# Redesigning a nanobody against a rotifer 14-3-3 protein

The target is a 14-3-3 domain-containing protein from a bdelloid rotifer, and the sequence used here may be only one domain of it. The site is a largely helical surface that mixes charged and hydrophobic side chains.

Target sequence: MRNQPNSLIANTNDGIGLGINSKKSTFTVEDHIFRARLAEKALRYEDMLVQMRNVLDLKKKLTADERNLLVVAYKNAVTTRRTAIRHLSVYCKKLDEAKLTQICEQYREEIANELWNLCQELLSNT

The binder is a 112-residue nanobody, numbered sequentially rather than by an antibody scheme.

Starting sequence: EVQLVESGGGLVQAGGSLRLSCVASGIDFELNVMAWYRQPPGNERDWVATIVLDRIKYADSVKGRFTVSRDNAKNTLYLQMNSLEPEDTATYYCWDIVDMIWGQGTLVTVSS

At the outset, the binder's CDR1 loop meets target Arg82 and Arg86, CDR2 lies along the helix around target Trp116, and CDR3 reaches target Val71, Lys75, Val78, Leu122 and Leu123. Every structure and outcome here is predicted, with nothing measured. Each trial edits the current lead, initially the starting design, and is compared with it.

## 1. What happens with lysine at position 100?

M100K replaces a CDR3 methionine that rests on target Val71. Predicted affinity decreases, and the edit is dropped. Lysine still reaches Val71 but finds no partner for its charge, so it may simply be a poorer match for that hydrophobic spot.

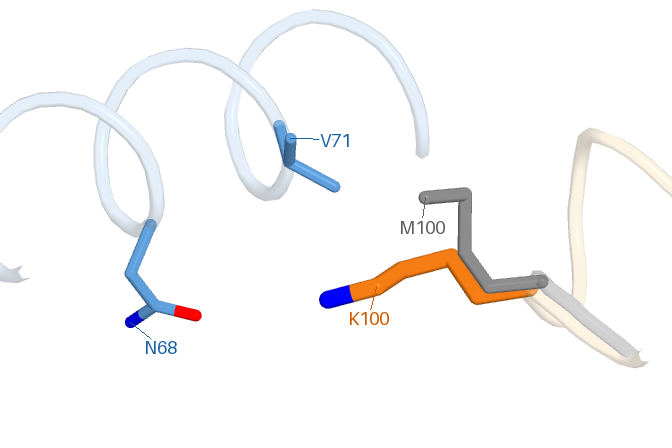
M100K beside target Asn68 and Val71, with the old side chain gray, the new one orange and target residues blue. Only one of the repeated predictions is pictured each time, with dashes for its possible hydrogen bonds; the text counts only contacts that most of the models share.

## 2. How does valine fare at position 55?

R55V removes a CDR2 arginine that forms a salt bridge with target Glu109, hydrogen-bonds to Asn113 and lies against Ala112 and Trp116. The modelled interaction gets much weaker, so arginine stays. Valine keeps only Ala112, and neighbouring contacts rearrange. A short, nonpolar side chain probably cannot replace arginine's reach and hydrogen bonding.

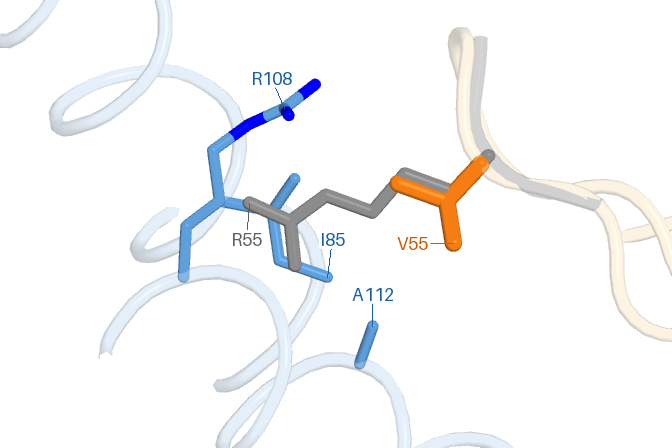
R55V with target Ile85, Arg108 and Ala112, the old binder overlaid on the new pose.

## 3. What comes of editing positions 28, 55 and 57?

D28E/R55L/K57Y changes the aspartate paired with target Arg86, the same arginine, and a lysine lying on target Trp116. The set is predicted to weaken binding sharply and is discarded. The pose shifts: binder Glu28 has no steady contact, and Leu55 keeps only target Ala112. Binder Tyr57 holds Trp116 and hydrogen-bonds to target Asn113, apparently too little compensation.

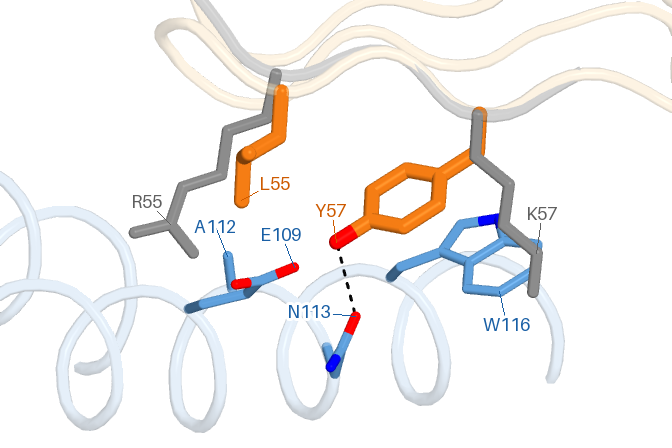
R55L and K57Y with target Glu109, Ala112, Asn113 and Trp116, the old binder overlaid on the new pose.

## 4. What does reversing the charge at position 99 do?

D99R replaces a CDR3 aspartate that only grazes target Lys75. Predicted binding is essentially unchanged, and the edit is not kept. The arginine sits near the like charge of target Arg82, and CDR1 loses its hold on target Arg86. New packing by binder Val33 and Met100 may offset this.

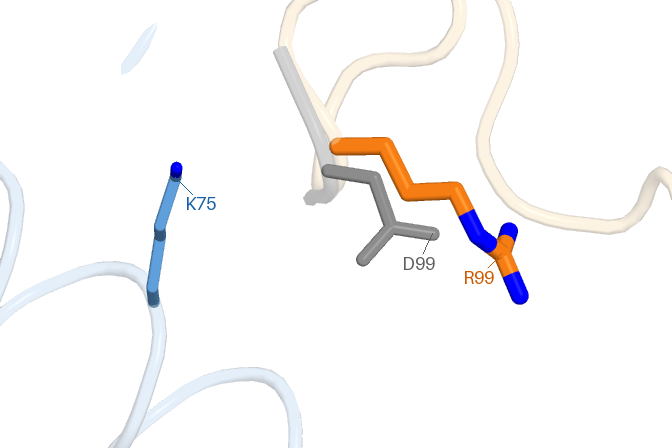
D99R beside target Lys75.

## 5. Does a methyl group matter at position 56?

I56V shortens a CDR2 isoleucine that just brushes target Trp116. Predicted affinity holds steady, and isoleucine stays. Valine is equally peripheral, so the missing methyl probably contributes little.

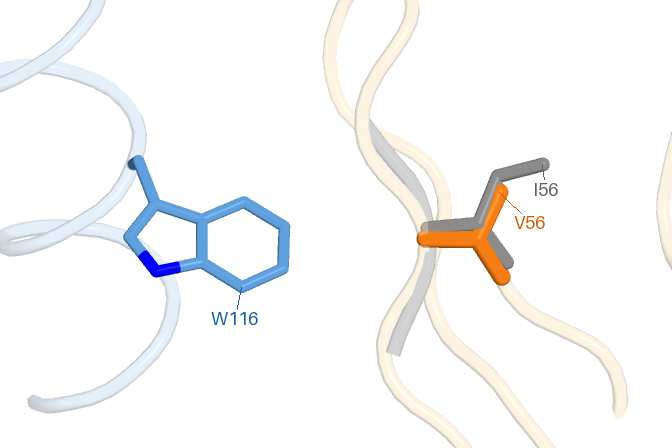
I56V beside target Trp116.

## 6. What follows from threonine, tryptophan and lysine together?

D28T/V52W/R55K alters the aspartate paired with target Arg86, a valine nestled against target Leu115, Trp116 and Cys119, and the arginine reaching target Glu109 and Asn113. Predicted binding is reduced, and the set is dropped.

Binder Trp52 gains target Ile85 and Ala112 but loses Cys119. Binder Lys55 keeps the salt bridge without the Asn113 hydrogen bond, while Thr28 has no steady partner. Any of these could contribute.

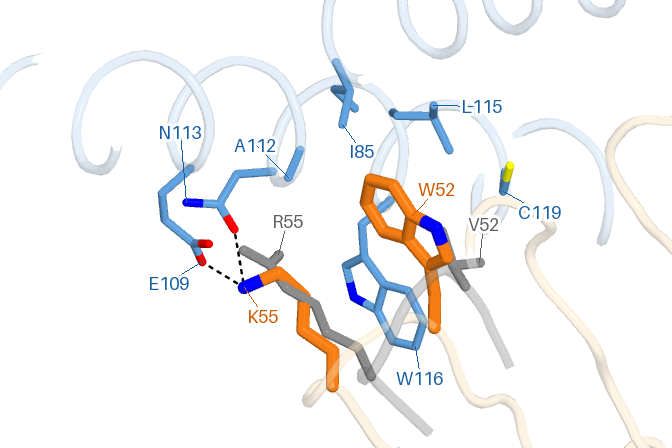
R55K and V52W amid target Ile85, Glu109, Ala112, Asn113, Leu115, Trp116 and Cys119.

## 7. How does the complex respond to an edit in each loop?

L31F/R55Q/D99P replaces a leucine contacting target Arg82 and Arg86, the CDR2 arginine, and the aspartate near target Lys75. The combination is predicted to destabilize the complex and is not kept. Binder Phe31 adds target Ile85 and Ser89, and Pro99 stays marginal. Binder Gln55 hardly reaches target Asn113 or Trp116, making it a plausible but unproven cause.

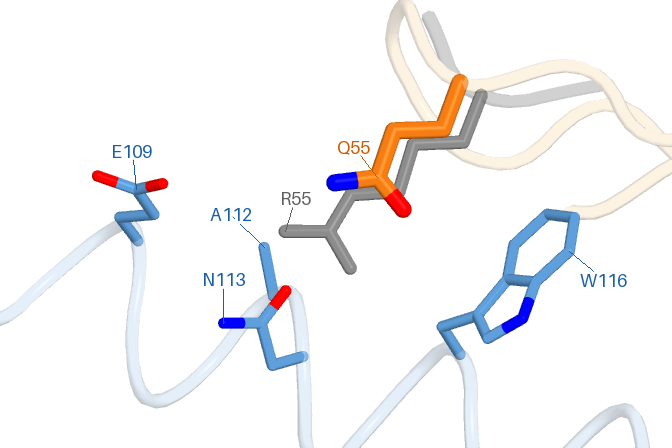
R55Q with target Glu109, Ala112, Asn113 and Trp116.

## 8. What do an alanine and two arginines change?

N32A/L53R/M100R replaces an asparagine hydrogen-bonded to target Arg82, a leucine on target Ala112 and Leu115, and the methionine on target Val71. Predicted affinity increases, and this becomes the current lead.

Binder Arg53 takes over the salt bridge to target Glu109 from binder Arg55, despite lying near target Arg108. Binder Arg100 keeps Val71, close to another like charge, target Arg67. Binder Ala32 only skims Arg82, while its neighbour Leu31 now packs against it. The gain cannot be assigned to one edit.

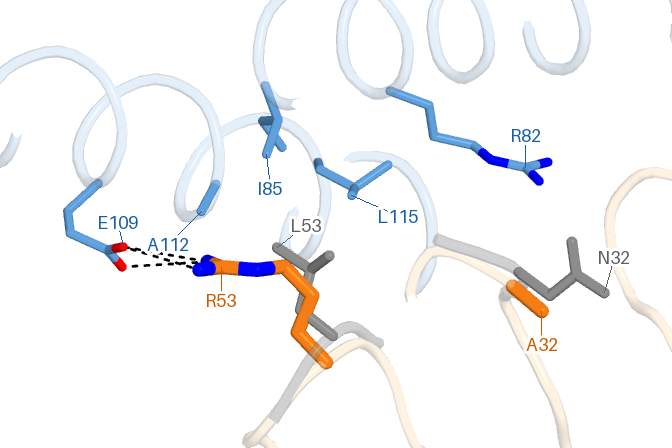
L53R and N32A with target Arg82, Ile85, Glu109, Ala112 and Leu115.

## 9. What does a hydroxyl do at position 56?

I56T puts a polar residue in place of the isoleucine bordering target Trp116. The modelled interaction is about as strong as before, and the current lead stands. Threonine makes the same faint contact, suggesting that this position need not be hydrophobic.

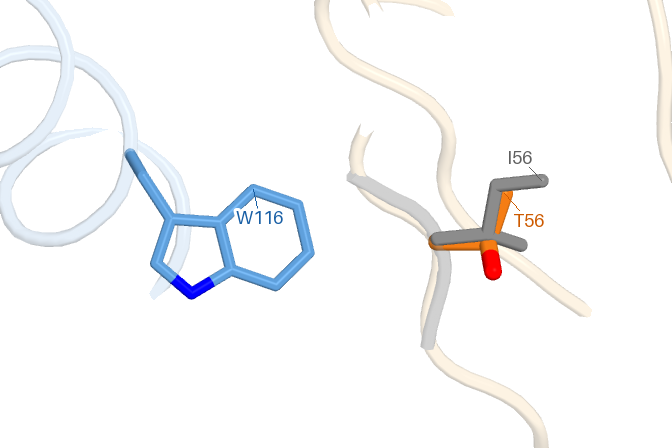
I56T beside target Trp116.

## 10. How do edits at positions 28, 98 and 100 combine?

D28L/V98I/R100K changes the aspartate paired with target Arg86, a valine on target Lys75 and Val78, and the arginine on target Val71. Predicted affinity decreases steeply, and the set is dropped.

Binder Ile98 and Lys100 keep those packing partners, and Asp99 gains a salt bridge to Lys75. However, binder Leu28 can only lean on Arg86, and Leu31 loses contact with it. This loosening of CDR1 may explain part of the fall.

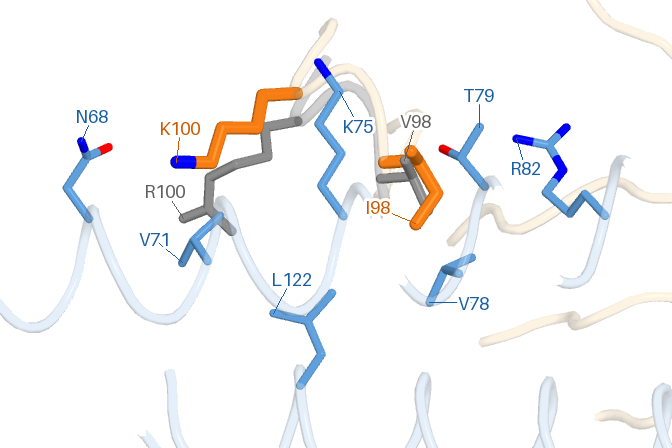
V98I and R100K with target Asn68, Val71, Lys75, Val78, Thr79, Arg82 and Leu122.

## 11. Which charge suits position 53?

R53D reverses the charge of the residue that pairs with target Glu109 and touches Ala112, near Arg108. The edit is predicted to weaken binding, so arginine stays. Aspartate scarcely reaches Ala112, and binder Arg55 resumes the salt bridge. A short acid probably covers too little surface and may be unwelcome near Glu109.

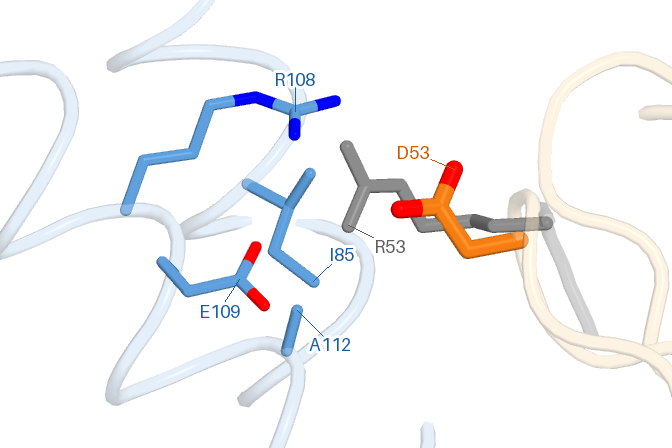
R53D with target Ile85, Arg108, Glu109 and Ala112.

## 12. What happens without a side chain at position 56?

I56G strips away the isoleucine at the edge of target Trp116. Predicted binding is reduced, and the edit is discarded. Glycine remains peripheral, but binder Arg55 no longer packs against target Asn113. Since valine and threonine are tolerated, a β-branched residue may help shape a loop that glycine leaves too flexible.

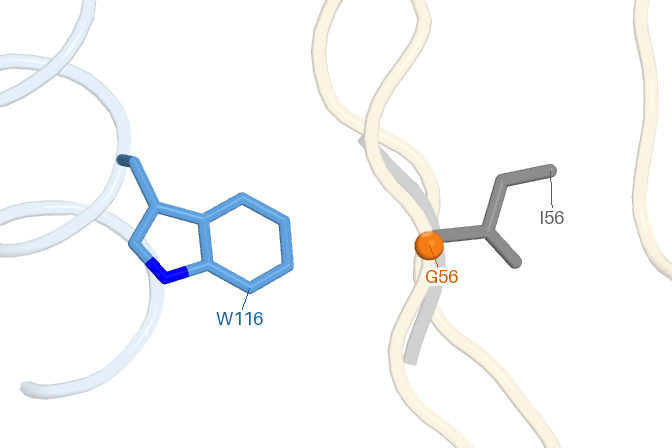
I56G beside target Trp116.

## 13. What does isoleucine make of position 55?

R55I replaces an arginine that has now ceded its salt bridge but still hydrogen-bonds to target Asn113 and lies on Trp116. Predicted affinity decreases greatly, and arginine stays. The variant cannot be placed reliably on the target, so its contacts are unknown. The result suggests that binder Arg55 matters even without target Glu109.

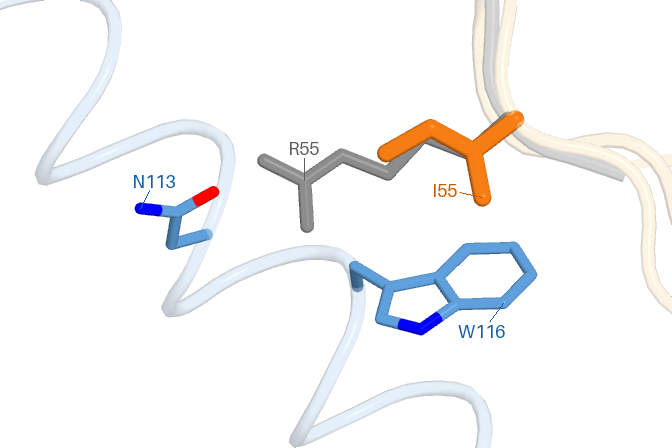
R55I with target Asn113 and Trp116, the variant overlaid on the earlier design's pose.

## 14. Does size matter at position 32?

A32L enlarges a CDR1 alanine in glancing contact with target Arg82. The edit is predicted to strengthen binding and joins the current lead. Leucine itself still only grazes Arg82, but binder Val33 now packs against it. The benefit may be indirect, through how the loop sits.

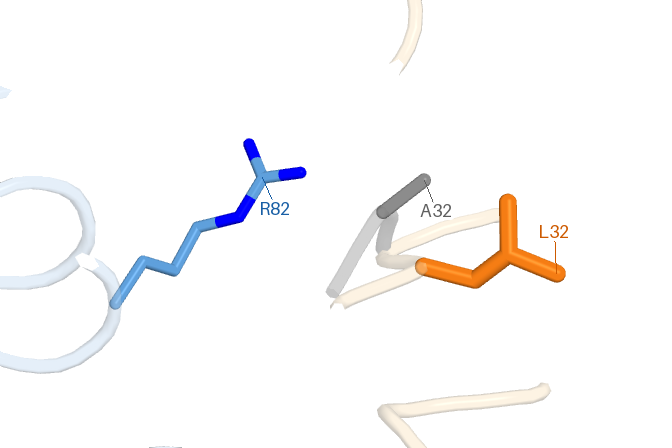
A32L beside target Arg82.

## 15. What if position 53 returns to leucine?

R53L undoes an earlier edit, removing the arginine that contacts target Glu109 and Ala112. Predicted binding is about unchanged, and arginine is retained. Leucine settles on target Leu115 while binder Arg55 reclaims Glu109. The two arrangements seem comparable, so L53R may not be what drives the gain in trial 8.

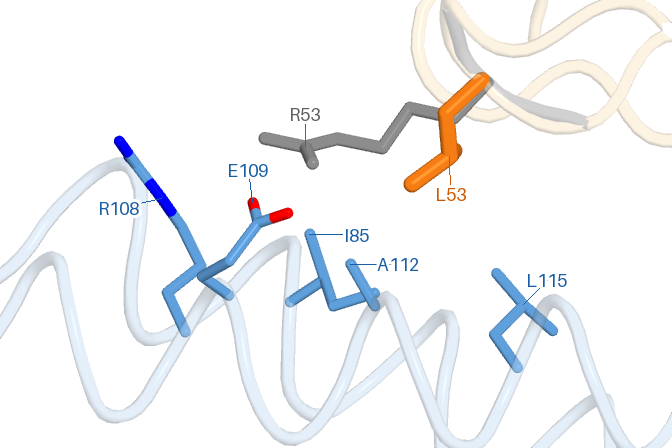
R53L with target Ile85, Arg108, Glu109, Ala112 and Leu115.

## 16. How does proline sit at position 33?

V33P replaces a CDR1 valine touching target Arg82 and Cys119. The modelled interaction gets stronger, and the variant becomes the current lead. Proline keeps both contacts, while binder Asp28 adds a salt bridge and a backbone hydrogen bond to Arg82. Proline's ring restricts the backbone and may hold CDR1 in a suitable shape.

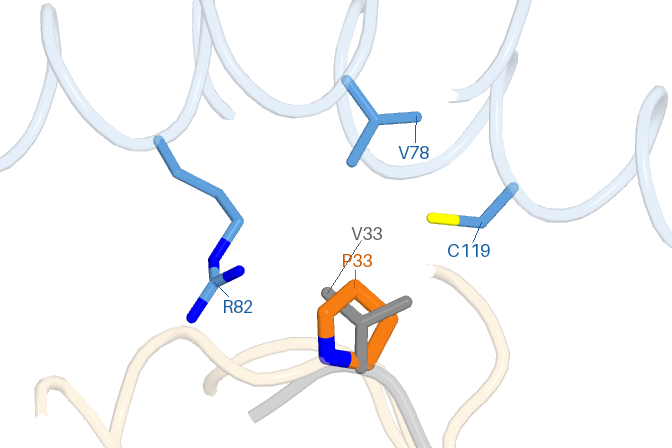
V33P with target Val78, Arg82 and Cys119.

## 17. How does histidine compare with leucine at position 31?

L31H changes a leucine that lies against target Arg82, Ile85 and Arg86, with a backbone hydrogen bond to Arg82. Predicted affinity decreases, so leucine stays. Histidine keeps both arginines and the hydrogen bond but loses Ile85, which binder Arg53 now touches. A polar ring probably suits this greasy patch less well.

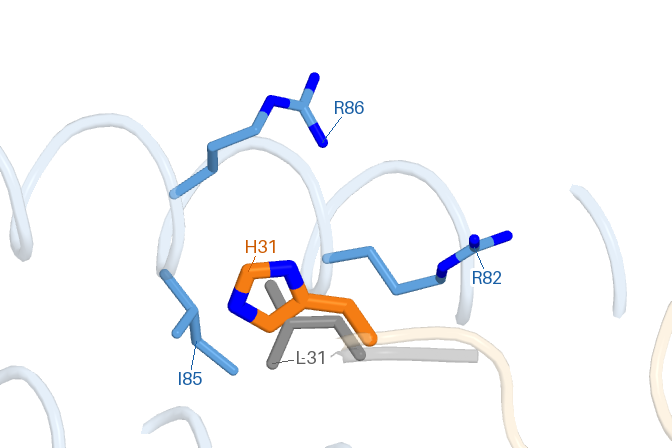
L31H with target Arg82, Ile85 and Arg86.

## 18. Does the length of the acid at position 28 matter?

D28E, now on its own, lengthens the aspartate that bridges target Arg82 and Arg86. Predicted binding hardly changes, and aspartate stays. Glutamate keeps the Arg86 salt bridge and the backbone bond to Arg82, though not the second salt bridge. Binder Glu30 adds its own backbone bond to Arg82, perhaps evening things out.

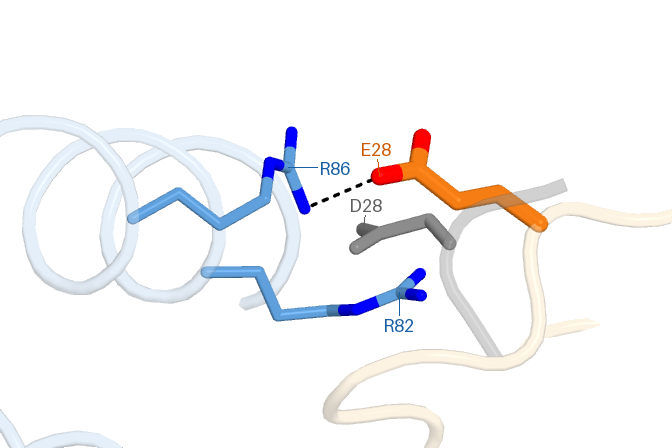
D28E with target Arg82 and Arg86, the old binder overlaid on the new pose.

## 19. What do two leucines and a tryptophan bring?

V52L/I56W/R100L replaces the valine on target Leu115, Trp116 and Cys119, the peripheral isoleucine, and an arginine that now both touches target Val71 and hydrogen-bonds to Thr126. The set is predicted to destabilize the complex severely and is dropped.

Binder Leu52 loses Cys119, and Trp56 still only brushes target Trp116. Binder Leu100 loses the hydrogen bond and nearly leaves Val71. The extra hydrophobic bulk appears to fit poorly, though the edits cannot be separated.

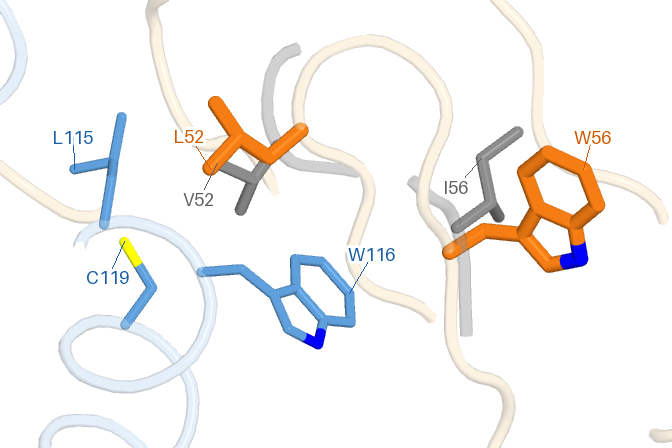
V52L and I56W with target Leu115, Trp116 and Cys119.

## What this target wants from a binder

The best design overall comes from trial 16 and carries N32L/V33P/L53R/M100R. Its interface is modelled with confidence, and its predicted binding is greatly improved over the start.

Final sequence: EVQLVESGGGLVQAGGSLRLSCVASGIDFELLPMAWYRQPPGNERDWVATIVRDRIKYADSVKGRFTVSRDNAKNTLYLQMNSLEPEDTATYYCWDIVDRIWGQGTLVTVSS

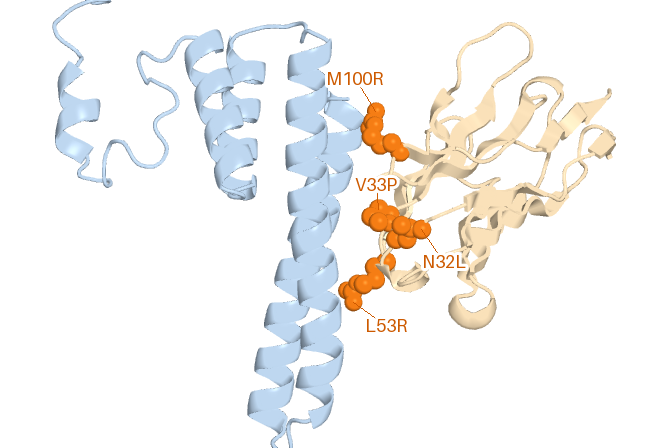
The whole final complex, with the target pale blue, the binder pale orange and side chains that differ from the start as orange spheres.

In the binder's CDR1, the predictions favor either acid at position 28, facing target Arg82 and Arg86. They also favor leucine at 31, reaching target Ile85, followed by leucine at 32 and proline at 33, which probably help shape the loop.

In CDR2, they favor arginine at 55, against target Asn113 and Trp116, since every variant replacing it has lower predicted affinity. Position 53 takes arginine or leucine, and 56 takes isoleucine, valine or threonine. Binder Val52 fits among target Leu115, Trp116 and Cys119, and larger residues lose Cys119, although they are tested only in combinations.

In CDR3, binder Ile97 and Val98 provide hydrophobic packing on target Leu122, Leu123 and Val78. Binder Asp99 pairs with target Lys75, though an earlier design tolerates arginine there. Binder Arg100 spans target Val71 and Thr126, but its own contribution is never isolated.

The predictions argue against short hydrophobic residues at binder position 55, histidine at 31, aspartate at 53, glycine at 56 and lysine at 100. More tentatively, they also discourage giving up the acid at 28.